User: The target is a TetR/AcrR family transcriptional regulator C-terminal domain-containing protein from Actinomycetes.

Target sequence: MALSRTDIVQAALQLLDEVGLERLSLRGLATKLEVKAATLYWYVKSKQELIDEMAAAMMAAAWQDDVPKPSEPWDVWLTWVARSQRSGMLSRRDGALLAVRSSQTDDQWQAVEGLLHMLQRDGFSLDDAMRGLGALTNFVLGSTLEEQQAMGQKGAVTTMQEPDTFPLSARALTGTKDFDAMFTHGLTLILDGMRLRVRRFEA

Starting binder sequence: DEEDTEDELIELIEKAINAFKSNPTIETVHAIFRVDRKVKKYLANNPHDKHSEKFEKLVRELKGIPFAFVRF

Backbone model:
Amino acid sequence: MALSRTDIVQAALQLLDEVGLERLSLRGLATKLEVKAATLYWYVKSKQELIDEMAAAMMAAAWQDDVPKPSEPWDVWLTWVARSQRSGMLSRRDGALLAVRSSQTDDQWQAVEGLLHMLQRDGFSLDDAMRGLGALTNFVLGSTLEEQQAMGQKGAVTTMQEPDTFPLSARALTGTKDFDAMFTHGLTLILDGMRLRVRRFEA
Amino acid sequence: DEEDTEDELIELIEKAINAFKSNPTIETVHAIFRVDRKVKKYLANNPHDKHSEKFEKLVRELKGIPFAFVRF
């Protein structure tokens, strides 16, 4: 009976799937909920506030049940985090763009603190831990954003007009891109690079 | 095989959130996800139950702890 903030956010995620992030609006949401725009503004003060809550709800739904034990090493944890992040962003139309446009929260910084604690436990300097997490985060966001753009804009992905002029690039673009393999490969490169840095202190 | 009550879950959620916010370690992060699993199970087993305002607020806070890496 009563409109809840949870109902509003879930309807917004459904609307996102229907129209995409660019066309998402508070007025469109009010129409979908069959309420007046003024009623909606009592719960959500701006599009940015809605974006922040939508991103949080999307990512919360993506947490995998197979969370690593606290004793598991850093690369198991970071693999799980990276795959969960990708899954969450892929669960909704424009989900990666939604995540990129969301504000950073204190809860996110506290989660980063916990991961940094683990990385130091496992031998990383703070600088290497921070920079490794940054590289990983940027890769996951950028890789997933590119994947979603390719799925939603297949015609735009085939924009190479003169493939014979650029034979190496044309080979890279041939066929359907295996996004799972691309993600796994990039994740492996980053984890291997991080592993090399921490390994020099194990002696 | 006894299911937690709503009041027991409220206590577990509060403890996990307080521990995470006061001392964010991988152990307190893991505890957040473990309690979330218990909440998911409880809600699945009680789909028509009316929940207290306190419970709903705490569940929303628990679910709102995002595990997205912060962009540096």
């Amino acid at each position: 009976m009563a409109l809840s903030r949870t109902d509003i956010v879930q309807a917004a995620l459904q609307l996102l799937d229907e129209v995409g992030l660019e066309r998402l609006s508070l007025r469109g949401l009010a129409t979908k909920l069959e309420v007046k725009a003024a009623t909606l503004y009592w719960y959500v003060k701006s599009k940015q506030e809605l974006i922040d809550e939508m991103a949080a709800a999307m990512m919360a739904a993506a947490w995998q049940d197979d969370v690593p034990k606290p004793s598991e090493p850093w690369d198991v944890w970071l693999t799980w985090v990276a795959r969960s992040q990708r899954s969450g962003m892929l669960s909704r139309r424009d989900g990666a763009l939604l995540a990129v446009r969301s504000s950073q929260t204190d809860d996110q910084w506290q989660a980063v603190e916990g991961l940094l604690h683990m990385l130091q436990r496992d031998g990383f300097s703070l600088d290497d831990a921070m920079r490794g997490l940054g590289a990983l985060t940027n890769f996951v966001l950028g890789s997933t954003l590119e994947e979603q753009q390719a799925m939603g804009q297949k015609g735009a992905v085939t924009t190479m007009q003169e493939p014979d002029t650029f034979p190496l690039s044309a080979r890279a673009l041939t066929g359907t891109k295996d996004f799972d393999a691309m993600f796994t490969h990039g994740l492996t490169l980053i984890l291997d690079g991080m592993r090399l840095r921490v390994r020099r202190f194990e002696a | 095989d006894e299911e937690d009550t709503e009041d027991e879950l409220i206590e577990l959620i509060e403890k996990a959130i307080n521990a995470f916010k006061s001392n964010p370690t991988i152990e307190t992060v893991h505890a957040i996800f473990r309690v979330d699993r218990k909440v998911k199970k409880y809600l699945a087993n009680n789909p028509h139950d009316k929940h207290s305002e306190k419970f709903e607020k705490l569940v929303r806070e628990l679910k709102g702890i995002p595990f997205a890496f912060v962009r540096f």

Advisor: All structures here are predicted, and every verdict on binding is computed from them rather than measured.

User: What does the swap P24L do to the binder?

Advisor: The variant ranks far below the starting design, which stays the parent. Pro24, in the loop between the binder's first two helices, lies against the target's Gln110 and Glu113. With leucine, no reliable complex is predicted. Proline's rigid ring may help shape this turn.

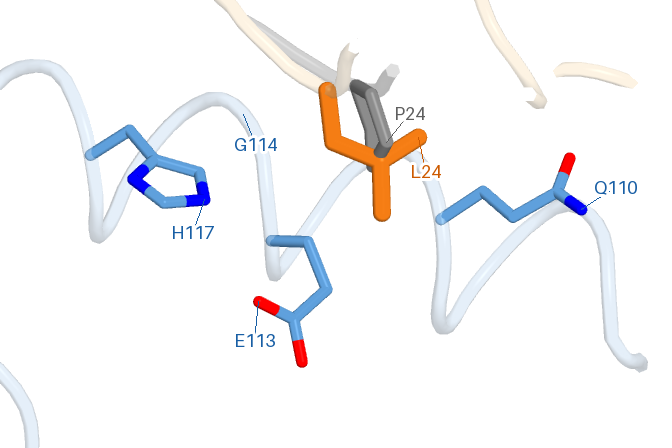
P24L, with the old side chain gray, the new one orange, and target residues Gln110, Glu113, Gly114 and His117 blue. The close-ups each come from a single predicted structure, whose polar contacts are dashed; the text counts only contacts that most of the models share.

User: What about K21M, I65L and F72G together?

Advisor: This is a far poorer predicted binder. In the parent, Lys21 forms a salt bridge with the target's Asp107, Ile65 touches that same aspartate, and Phe72 rests on the target's Trp109, Leu133 and Gly134. The swaps remove a charge and an aromatic ring, but the variant's placement is too uncertain to say which matters.

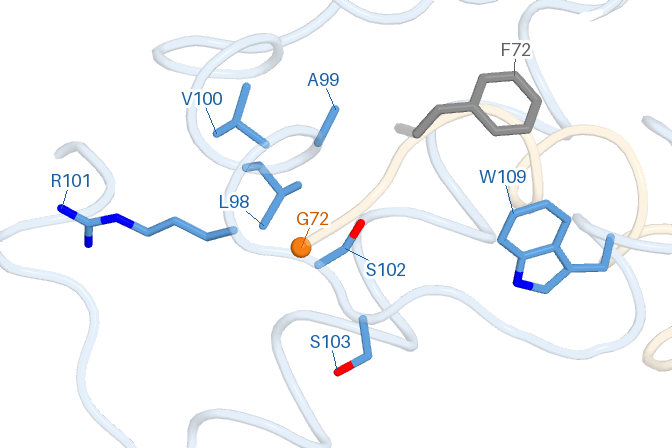
F72G laid onto the parent's pose, near target residues Ala99, Val100, Ser102 and Trp109.

User: And K40L, P66L and F69T?

Advisor: They also score far below the parent, with no dependable pose. The binder's Lys40 and Pro66 only graze the target, whereas Phe69, in helix 3, sits among the target's Val81, Leu115 and Leu133. Small, polar threonine would fill that greasy site poorly, making it a plausible but unproven cause.

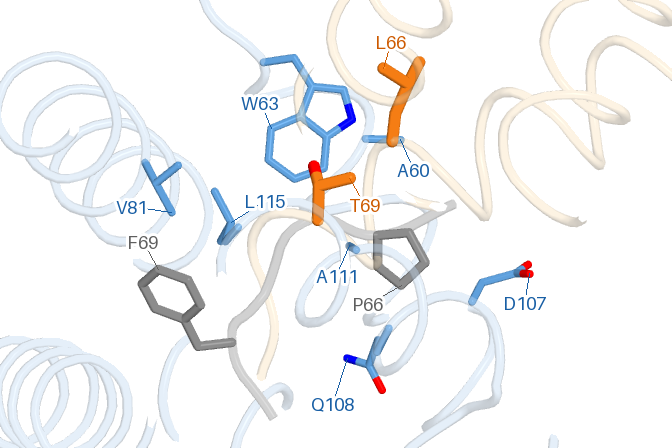
F69T and P66L laid onto the parent's pose, with target residues Trp63, Val81, Ala111 and Leu115.

User: How do I26V, E27Y and F67V fare?

Advisor: The combination ranks lower. In the parent's helix 2, Ile26 meets the target's Pro70, Trp77 and Met118, and Glu27 also touches Pro70. Phe67, in helix 3, lies against target residues including Trp63 and Trp80. Both valines shrink hydrophobic side chains, but without a trustworthy pose no single swap can be blamed.

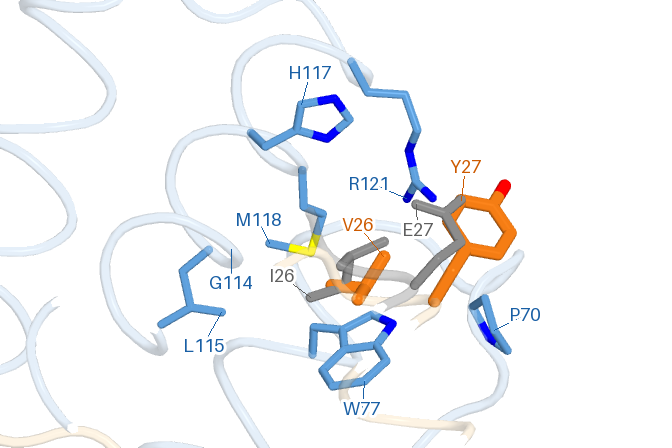
I26V and E27Y beside target residues Pro70, Trp77, His117 and Met118.

User: What happens with V29L, F33L and F72D?

Advisor: The variant scores about level with the parent, which is kept. Leu29 reaches the target's Ala111 and Leu115, where valine made little contact. Leu33 keeps phenylalanine's partners on the target, Trp63, Val67 and Trp80, and adds Trp77. However, Asp72 finds no stable partner, and the binder's Lys21 loses its salt bridge. Gains and losses may cancel.

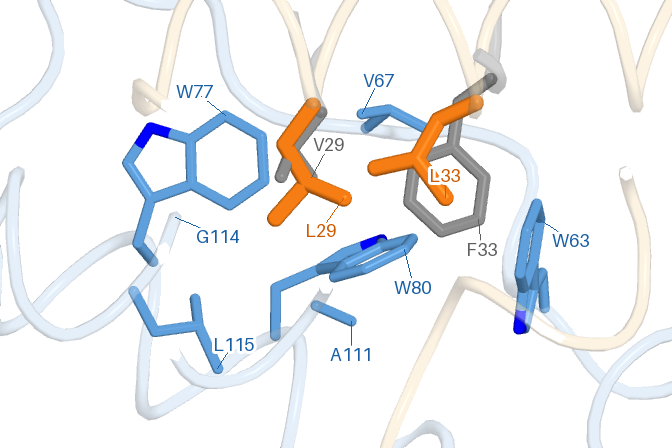
V29L and F33L among target residues Trp63, Trp77, Trp80, Ala111 and Leu115.

User: What about F33W alone?

Advisor: It makes a poorer predicted binder. Tryptophan retains the contacts with the target's Trp63, Val67 and Trp80 and adds Trp77, so the local contacts don't explain the drop. Farther off, the binder's Arg71 loses a backbone hydrogen bond to the target's Gln104, perhaps because the larger ring shifts the binder.

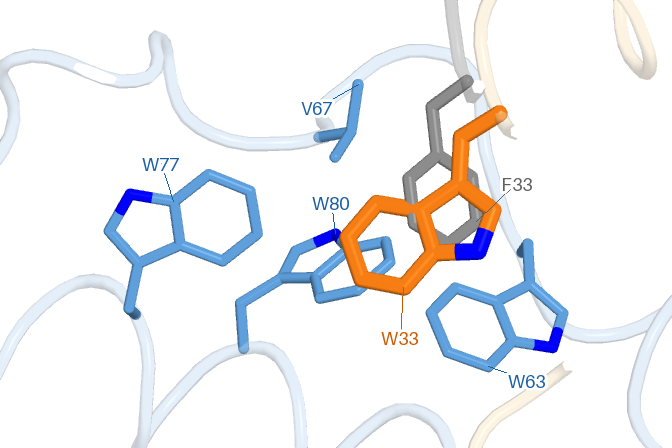
F33W with target residues Trp63, Val67, Trp77 and Trp80.

User: And E27F?

Advisor: That variant scores below the parent. The binder's Glu27 touches the target's Pro70, and phenylalanine leaves the docking uncertain. Tyrosine here was also part of a lower-ranking variant, so this spot may suit a polar, flexible side chain more than an aromatic ring.

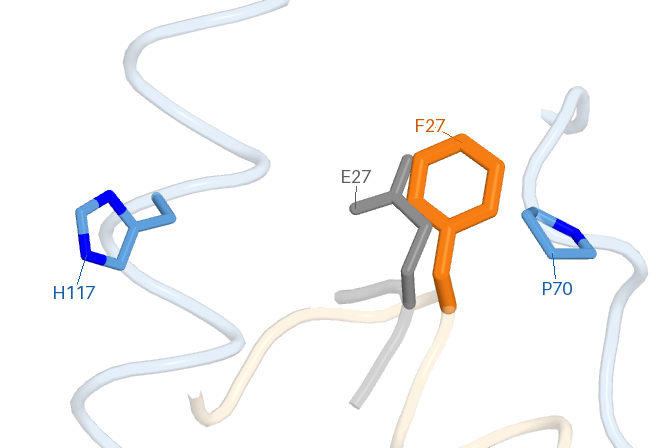
E27F near target residues Pro70 and His117.

User: How about H30Y, D36N and F67A?

Advisor: This variant ranks higher and becomes the parent. In helix 2, Tyr30 keeps histidine's contacts with the target's Val67, Pro70 and Trp77 and extends along its loop to Pro68 and Lys69. Position 36 has no lasting contact before or after. Ala67 gives up phenylalanine's hydrophobic cluster and touches the target's Ala56 instead, suggesting that the binder's end settles differently. Tyrosine's broader ring may help, but the credit belongs to the set.

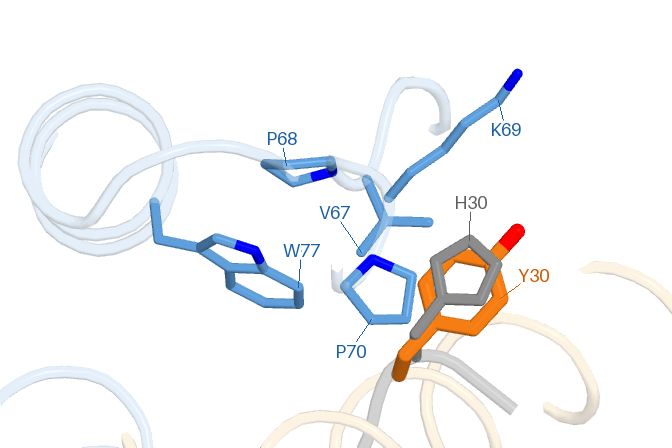
H30Y along target residues Val67, Pro68, Lys69, Pro70 and Trp77.

User: What does R71E do?

Advisor: It scores far below the new parent. Arg71, in the binder's tail, hydrogen-bonds to the backbone of the target's Ser102 and lies against Gln104. Glutamate only brushes Ser102 and Gln108. Arginine can donate hydrogen bonds to backbone carbonyls, while the shorter, negative glutamate cannot, which probably explains the loss.

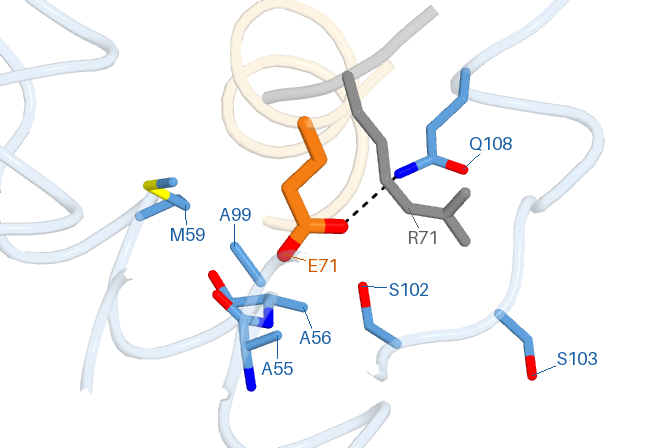
R71E near target residues Ala99, Ser102, Ser103 and Gln108.

User: And R37N?

Advisor: The result is a better predicted binder, and the swap is carried forward. Arg37, in helix 2, simply rests against the target's Asp65, while asparagine also hydrogen-bonds to its backbone. Nearby, the binder's Asn36 and Lys40 gain hydrogen bonds to the backbone of the target's Ala60 and Trp63, respectively. The shorter side chain may let the helix sit closer.

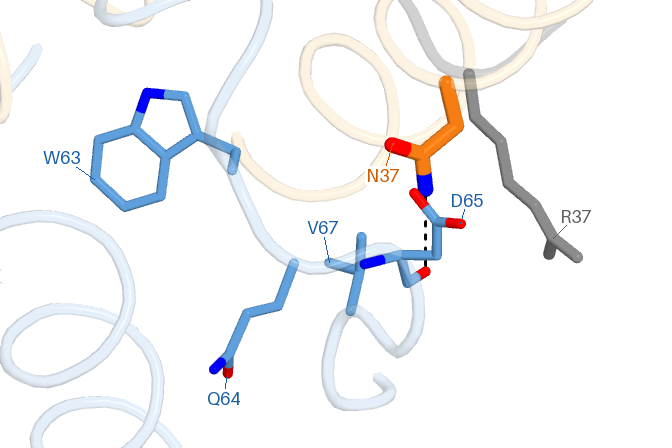
R37N beside target residues Trp63, Gln64, Asp65 and Val67.

User: What about F33T, N36F and P66V?

Advisor: Together they rank lower than the parent. The binder's Thr33 no longer reaches the target's Trp80. Phe36 touches the target's Ala60 and Trp63 but cannot make asparagine's hydrogen bond, while Val66 adds Ala60 to proline's contact with Trp63. Either loss could outweigh the added packing.

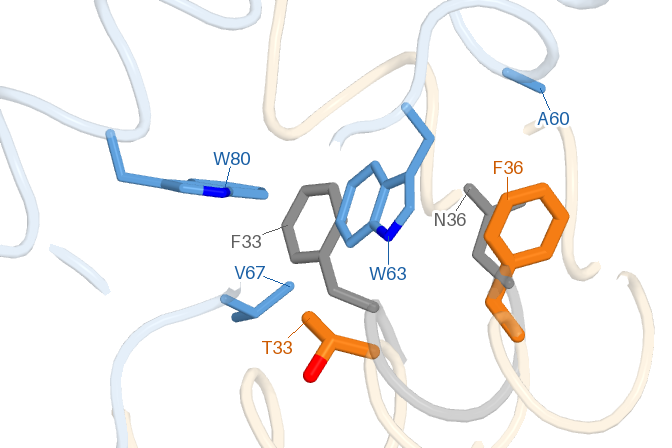
F33T and N36F with target residues Ala60, Trp63, Val67 and Trp80.

User: How do F33L, R60I and A68H compare?

Advisor: They score below the parent. Leu33 again adds the target's Trp77. In helix 3, Ile60 ends arginine's close approach to the target's like-charged Arg5 but loses contact with Glu53. His68 hydrogen-bonds to the target's Gln108 but leaves Asp107, which alanine touched. The binder's Phe69 also loses a backbone hydrogen bond to the target's Gln85. These mixed changes point to no single cause.

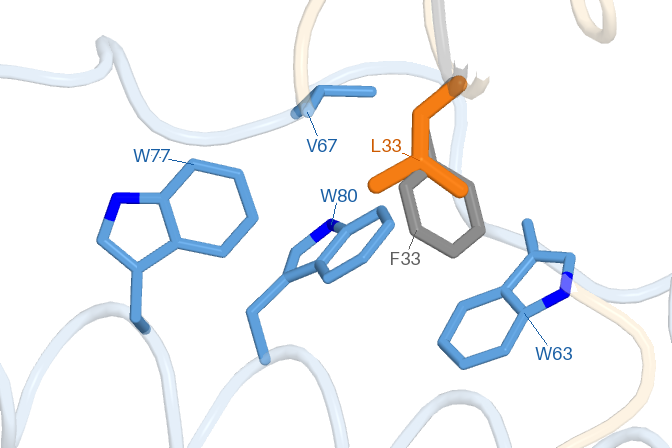
F33L among target residues Trp63, Val67, Trp77 and Trp80.

User: And K21I, N36D and R71L?

Advisor: This is a poorer predicted binder. The binder's Ile21 cannot keep lysine's salt bridge to the target's Asp107. Asp36 loses the hydrogen bond to the target's Ala60, and Leu71 trades arginine's bond to the backbone of target Val100 for packing against Met59 and Ala99. Each swap removes a polar link, and any could contribute.

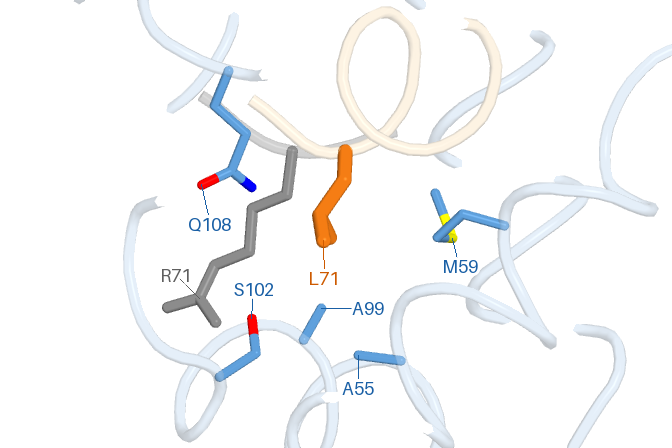
R71L, with the old binder laid onto the new pose, near target residues Met59, Ala99, Ser102 and Gln108.

User: What does P66L do by itself?

Advisor: It ranks higher, giving a new parent. In helix 3, leucine keeps proline's contact with the target's Trp63, adds Ala60, and hydrogen-bonds to Trp63 through its backbone. A longer hydrophobic side chain and a freer backbone probably both help. The earlier drop with P66L therefore likely came from K40L or F69T, although the parent differed then.

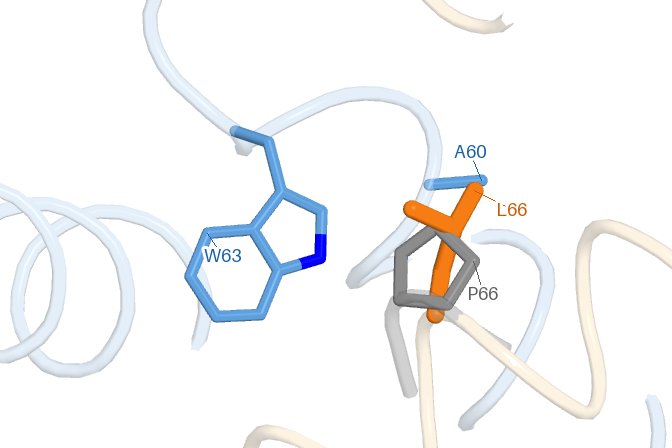
P66L against target residues Ala60 and Trp63.

User: And Y30P?

Advisor: The variant scores far below the parent. Proline still touches the target's Pro70 and Trp77 but loses tyrosine's reach over Val67, Pro68 and Lys69. It also lacks the backbone amide hydrogen that stabilizes a helix, so it may distort the binder's helix 2.

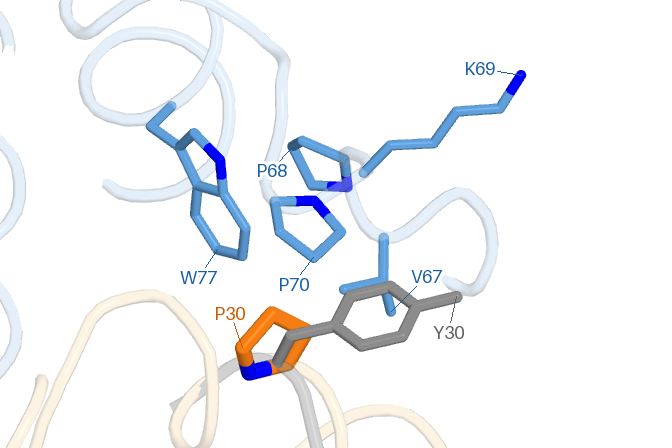
Y30P beside target residues Val67, Pro68, Lys69, Pro70 and Trp77.

User: What about P24N, K40W and R60Q?

Advisor: That set ranks lower. The binder's Asn24 keeps proline's contacts. Trp40 lies against the target's Ala60 and Gln64, giving up lysine's salt bridge to Asp65 and hydrogen bond to Trp63, and the binder's Asn37 loses its hold on Asp65 too. Gln60 forfeits arginine's salt bridge to the target's Glu53. The missing charge pairs are a likely explanation.

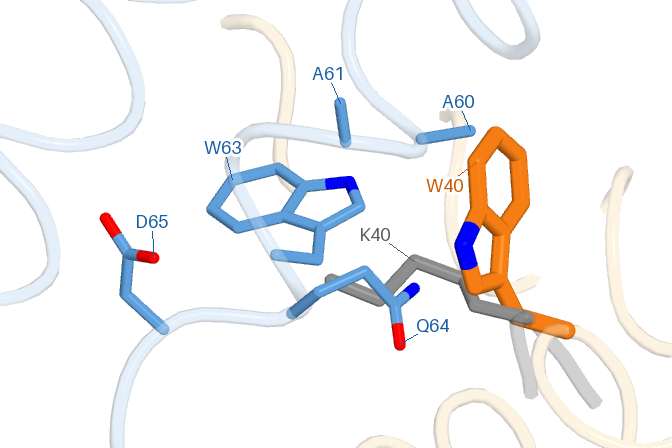
K40W near target residues Ala60, Ala61, Trp63, Gln64 and Asp65.

User: How does N36E fare?

Advisor: It yields a poorer predicted binder. The binder's Asn36 hydrogen-bonds to the backbone of the target's Ala60, which glutamate hardly reaches. This position seems to favor a hydrogen-bond donor, consistent with the lower-ranking variants carrying phenylalanine or aspartate there.

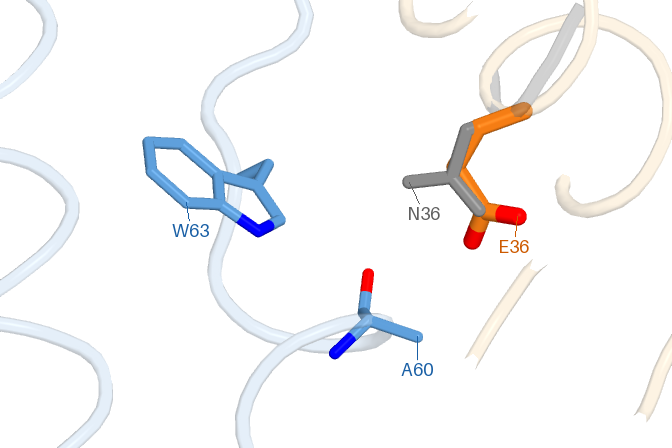
N36E beside target residues Ala60 and Trp63.

User: Which design is best overall?

Advisor: The parent carrying H30Y, D36N, R37N, P66L and F67A. It ranks far above the start, and its interface is predicted with confidence.

Final sequence: DEEDTEDELIELIEKAINAFKSNPTIETVYAIFRVNNKVKKYLANNPHDKHSEKFEKLVRELKGILAAFVRF

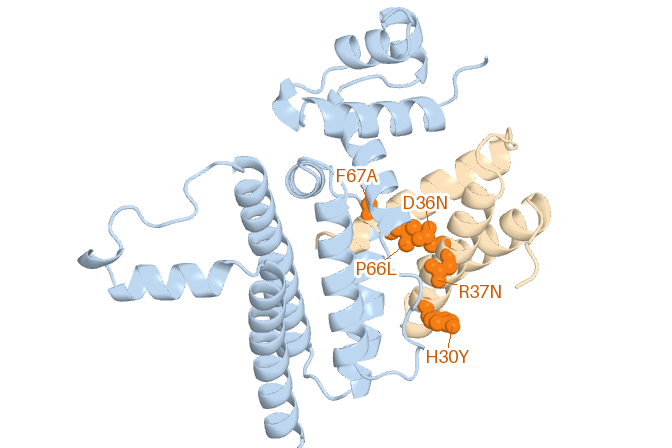
The final complex, with the target pale blue, the binder pale orange, and side chains that differ from the start as orange spheres.

User: What does this target want from a binder?

Advisor: The predictions favor hydrophobic packing bordered by hydrogen bonds. The binder's Ile26, Val29, Tyr30 and Phe33 cover the target's surface around Val67, Pro70, Trp77 and Trp80. Leu66 and Phe69 meet the target's Trp63, while Phe69 and Phe72 reach its Leu115.

At the edges, they favor donors to the target's backbone: asparagine at binder positions 36 and 37, lysine at 40 and arginine at 71. The binder's Lys21, Lys40 and Arg60 pair with the target's Asp107, Asp65 and Glu53, respectively, though these were only swapped in combinations.

The single swaps argue against leucine at binder position 24, phenylalanine at 27, proline at 30, tryptophan at 33, and glutamate at 36 or 71.